Student: What surface does this nanobody cover on its target, a DUF7344 domain-containing protein from Haladaptatus?

Target: MARDTEDTLYDILLDPSLDDDVYRALASRRRRYAVYALMEWDRVSMDELADVLTGWLYASEYRMATPDDRNRLITELRHEHVHMLRKAGLAGYDSSGDGLVLPELAYPVARLLRWARRNEYPN

Starting nanobody: QVQLVESGGGLVQVGGSLRLSCVVSGSGVSIRDIGWYRQAPGKRREMVADIINGSYTEYAGSVKGRFTISRDNAKKTSYLQMNNVKPEDTGVYYCRLGPFTGYWGQGTQVTVSS

Tutor: It covers helices bearing the target's E40, Y107, R111, R114 and R117, and loops around W41, D42 and L105. Numbering is sequential along each chain, not an antibody scheme. Every structure and binding outcome here is computed, with no measurement behind it.

Student: The first step is D33->I in the binder's CDR1, where aspartate grazes the target's M39. I need something at least as good as the start. Does it qualify?

Tutor: No, it is predicted to fall short, with no reliable pose. That faint contact doesn't explain why.

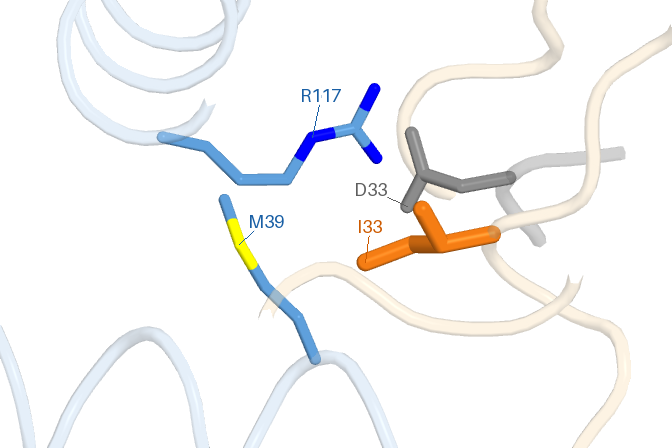
D33->I near M39 and R117, with the old side chain gray, the new one orange and target residues blue. In every panel, a dashed line is a polar contact in that particular model; the description keeps to bonds found in a majority of the models.

Student: The binder's R32 hydrogen-bonds to the target's L38 and W41 backbone and rests against L102. Better or worse after R32->Y?

Tutor: Far worse, the predictions say, and the pose becomes uncertain. Tyrosine probably cannot reproduce arginine's bonds to backbone carbonyls.

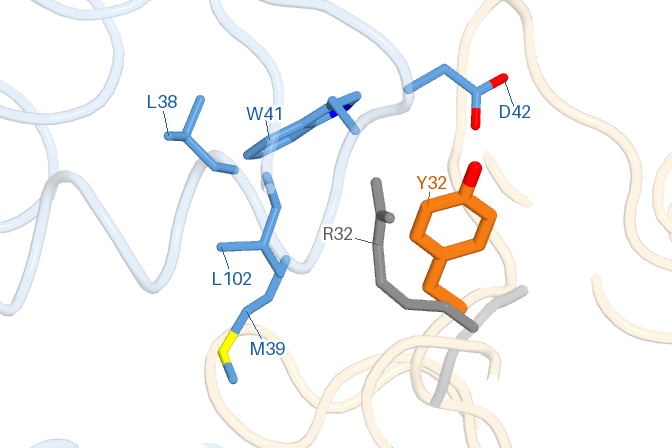
R32->Y beside the target's L38, W41 and L102.

Student: In CDR2, Y56 bonds to the target's L105 and Y107 backbone and lies against A106, Y107 and A110. In CDR3, P99 touches the target's M39 and R117. Would Y56->F with P99->K reinforce binding?

Tutor: No, it is likely left as is, so we keep the start. F56 retains the packing without the hydrogen bonds, while K99 bonds to E40's backbone. The hydroxyl may be dispensable, unless lysine compensates.

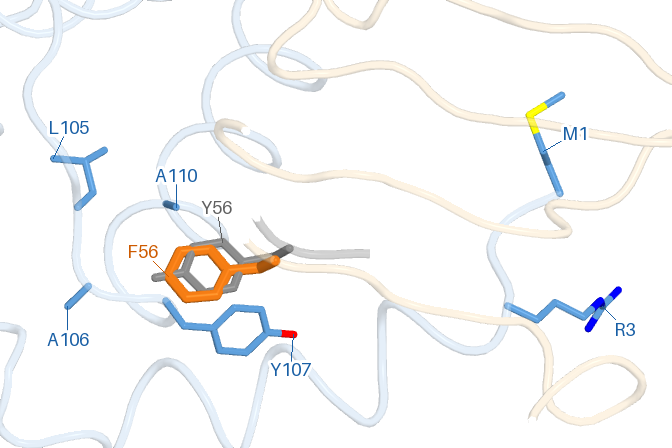
Y56->F beside the target's L105, A106, Y107 and A110.

Student: CDR3's G98 only brushes the target's E40 and R117. Does G98->D at least match the start?

Tutor: Yes, it is predicted to surpass it by far, and becomes the working design. D98 forms salt bridges with the target's R114 and R118, apparently supplying the negative charge this arginine-rich helix favors.

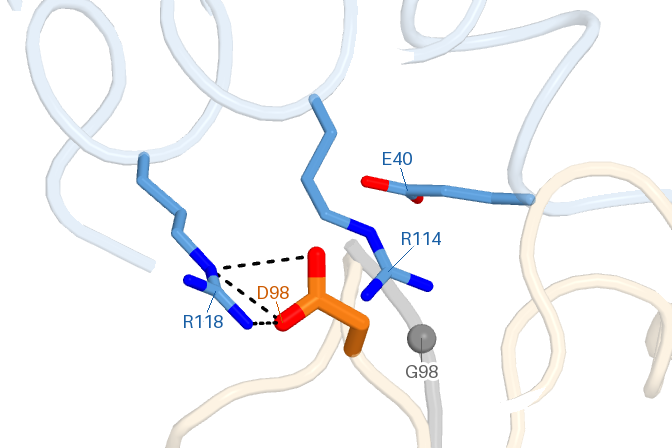
G98->D with the target's E40, R114 and R118.

Student: CDR2's I52 sits against the target's A110, R111 and R114. How would I52->M fare?

Tutor: Worse, in the model. Methionine also reaches Y107, but the binder's S55 and E58 lose hydrogen bonds to E104 and Y107. The longer chain may unsettle its neighbors.

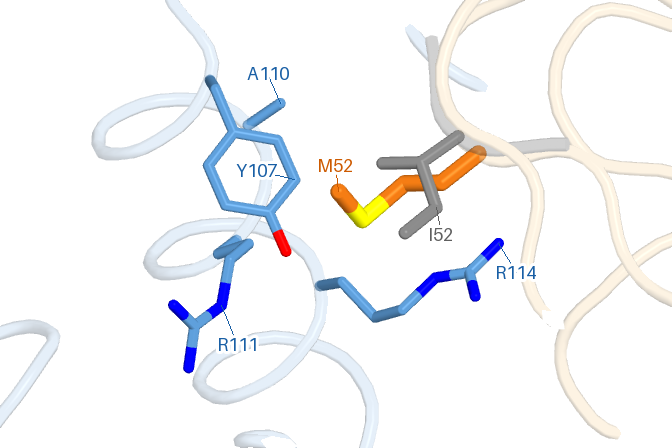
I52->M among the target's Y107, A110, R111 and R114.

Student: Is Y56->L, replacing the ring against the target's A106 and Y107, likely to strengthen the interaction?

Tutor: No, it is likely badly undermined, with no dependable pose. Since phenylalanine seems tolerated, I infer that this spot wants a flat aromatic ring.

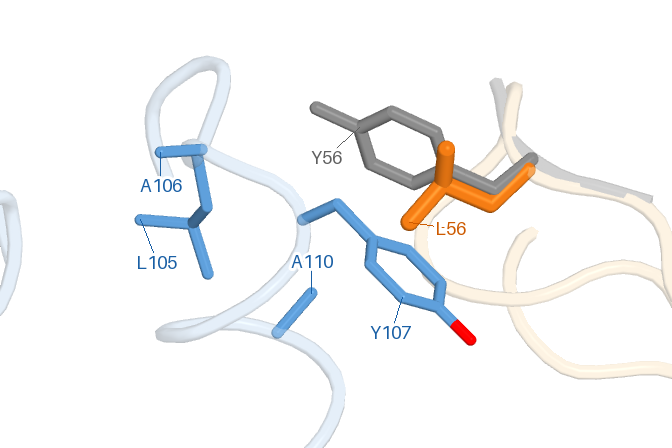
Y56->L overlaid on the working design's pose, near the target's L105, A106 and Y107.

Student: CDR2's D50 pairs with the target's R114, while E58 pairs with R111, bonds to Y107 and touches R3. Does D50->Y with E58->A hold up against the working design?

Tutor: No, it is predicted to fall far short, and no trustworthy pose emerges. Removing acids that face arginines is the plausible cause, though neither edit can be blamed individually.

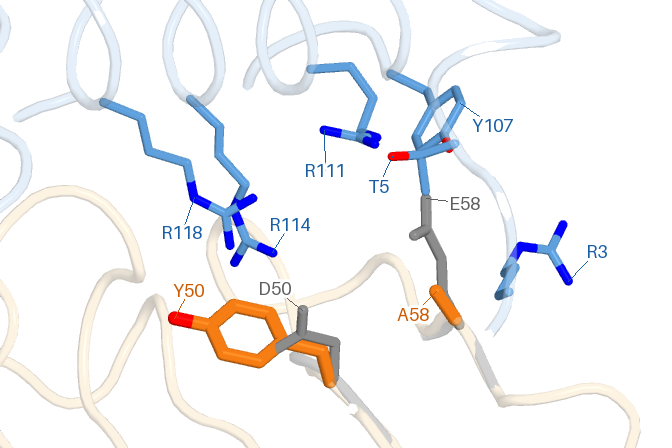
D50->Y and E58->A overlaid on the working design's pose, near the target's Y107, R111 and R114.

Student: In CDR1, S27 skims the target's W41, and G28 bonds backbone to backbone with D42. Better or worse after S27->D and G28->S?

Tutor: Worse, by prediction. Those contacts persist, but the binder's R32 loses its packing against L102. The loop may shift, through either edit.

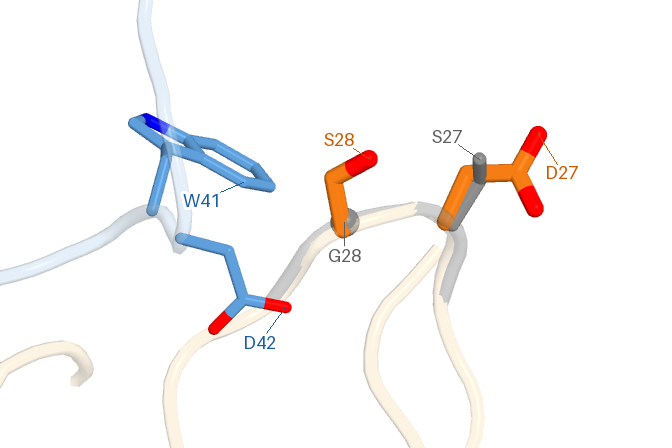
S27->D and G28->S beside the target's W41 and D42.

Student: The binder's R32 now bonds to the target's L38 and M39 backbone and still touches L102. Would R32->V reinforce binding?

Tutor: No, expect it to be greatly weakened. Valine merely grazes M39. Together with the tyrosine result, this suggests that arginine's reach and hydrogen-bond donors matter.

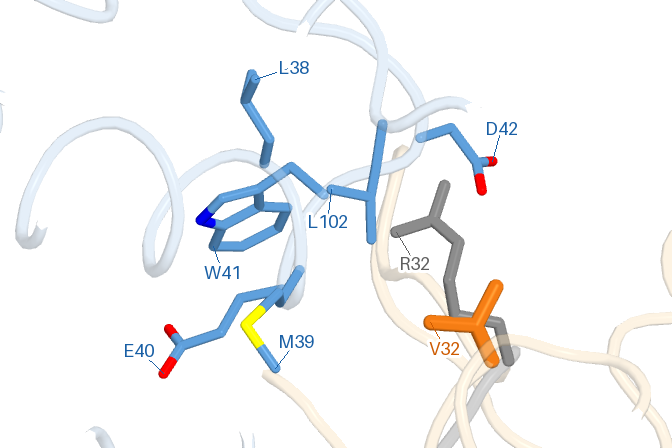
R32->V near the target's L38, M39 and L102.

Student: CDR1's V29 leans on the target's W41. Is V29->T at least as good as the working design?

Tutor: Yes, a predicted match, though we keep valine. Threonine only brushes E40, W41 and D42, so valine's packing probably contributes little.

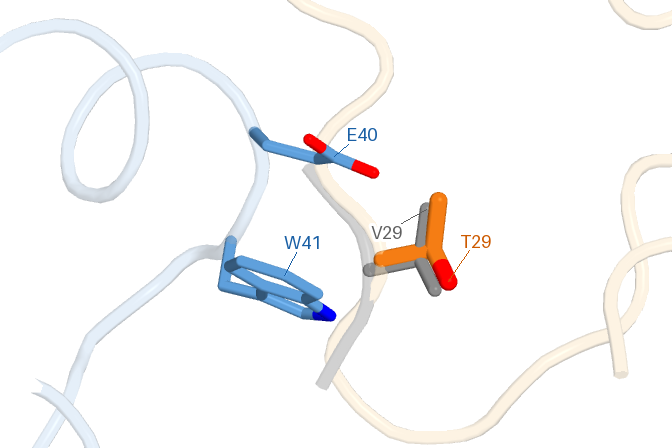
V29->T beside the target's E40 and W41.

Student: What about I52->F, where isoleucine meets the target's A110, R111 and R114: better or worse?

Tutor: Worse, as modelled. Like methionine, phenylalanine reaches Y107 while the binder's S55 loses its bond to E104. R32 gives up contacts too. Despite new salt bridges nearby, the site seems to prefer a compact side chain.

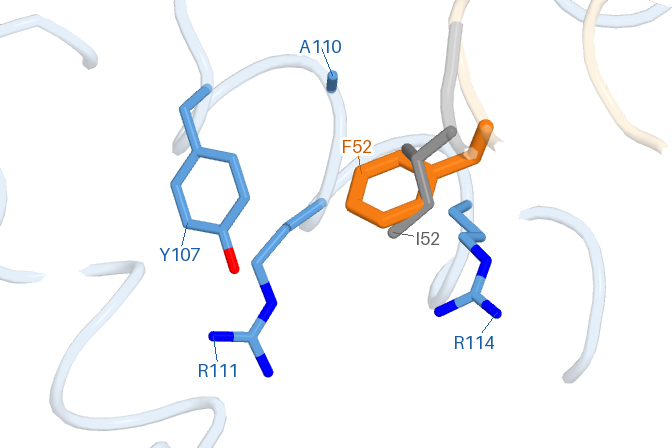
I52->F among the target's Y107, A110, R111 and R114.

Student: The binder's P99 now rests on the target's E40, its backbone bonding to R117. Is P99->L likely to reinforce the interaction?

Tutor: Yes, likely reinforced, and it joins the working design. Leucine still touches E40, while the binder's D98 gains a salt bridge and backbone bond to R117, and F100 reaches the target's Y33. Releasing proline's constraint may let the loop settle.

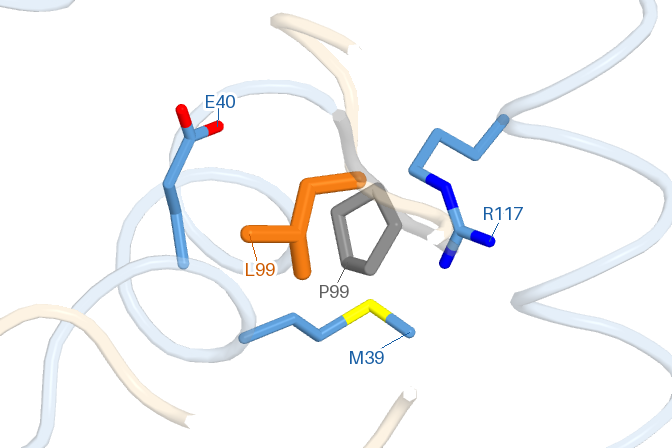
P99->L near the target's M39, E40 and R117.

Student: The binder's Y56 still holds the target's L105 to Y107, and CDR3's G102 has no lasting contact. Does Y56->V with G102->K meet the new standard?

Tutor: No, it is predicted to fall well below, without a credible pose. Losing the ring fits the Y56->L result, but lysine may contribute.

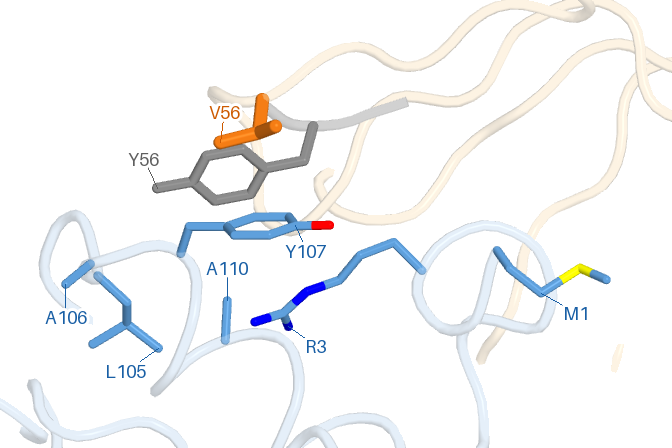
Y56->V near the target's L105, A106 and Y107.

Student: The binder's E58 bonds to the target's Y107 and pairs with R111. Would E58->R help or hurt?

Tutor: It is expected to hurt. Those bonds vanish, and R58 sits near the target's R114, where like charges presumably repel.

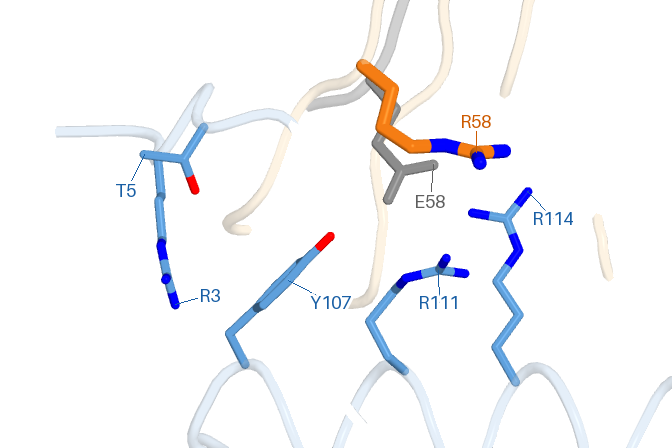
E58->R near the target's Y107, R111 and R114.

Student: The binder's G28 has that backbone bond to the target's D42. Would G28->W strengthen binding?

Tutor: No, it would likely weaken it. The bond disappears, and tryptophan only skims E40, W41 and D42. Given the serine variant too, glycine's flexibility may suit this loop.

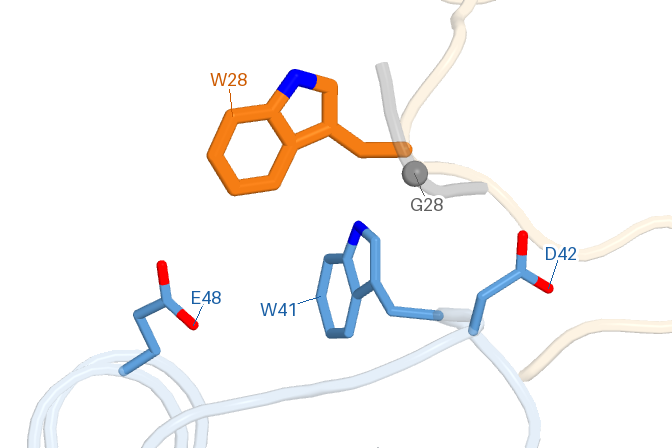
G28->W near the target's W41, D42 and E48.

Student: In CDR3, L99 presses on the target's E40, and Y103 hardly touches it. Does L99->T with Y103->R clear the bar?

Tutor: Yes, it is predicted to surpass the working design, and both edits stay. T99 hydrogen-bonds to E40 and, through its backbone, to R117, while the binder's T101 gains packing against E40 and W56. R103 makes no stable contact. Threonine's hydroxyl is a plausible reason, but the pairing leaves the credit unsettled.

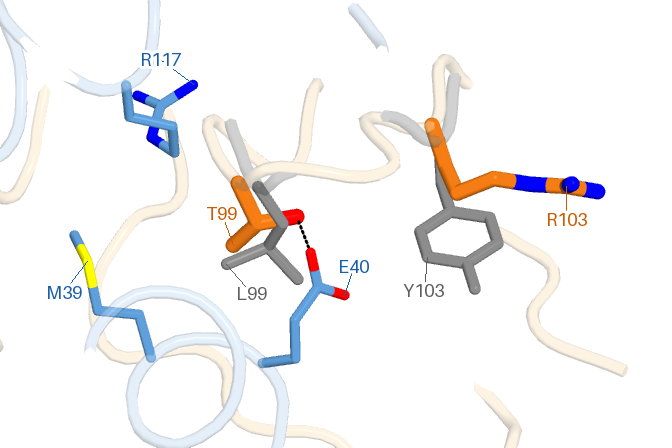
L99->T and Y103->R with the target's M39, E40 and R117.

Student: Which design comes out best overall?

Tutor: That one, carrying G98->D, P99->T by way of leucine, and Y103->R. Its predicted binding is far better than the start's, and its modelled interface is confident.

Final nanobody: QVQLVESGGGLVQVGGSLRLSCVVSGSGVSIRDIGWYRQAPGKRREMVADIINGSYTEYAGSVKGRFTISRDNAKKTSYLQMNNVKPEDTGVYYCRLDTFTGRWGQGTQVTVSS

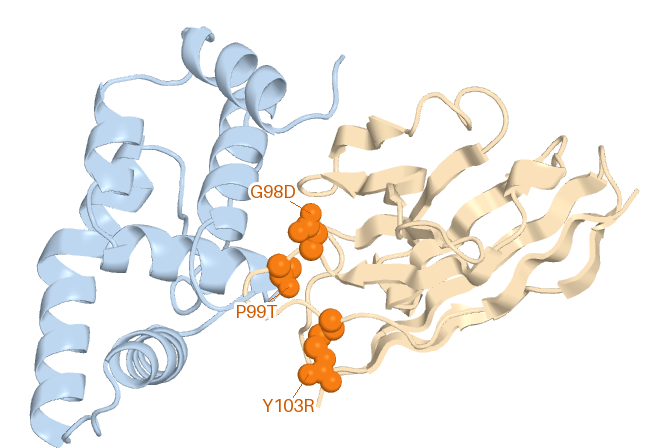
The final complex, with the target pale blue, the binder pale orange and changed side chains as orange spheres.

Student: So what does this target want from a binder?

Tutor: The predictions favor acids facing its arginines: binder D98 against R114, R117 and R118, D50 against R114, and E58 against R111. They also favor arginine at binder position 32 to reach the backbone around L38, an aromatic ring at 56 against A106 and Y107, compact isoleucine at 52, and glycine at 28 beside D42.

Near the target's E40, binder position 99 does better with leucine than proline, and best with threonine alongside R103. The binder's S30, F100 and T101 also bond to E40, and F100 lies against the target's Y33, Y36 and W56, although no step tests those binder positions.

The predictions argue against positive charge at binder position 58, aliphatic replacements at 56, longer or bulkier side chains at 52, isoleucine at 33, and giving up R32 or G28.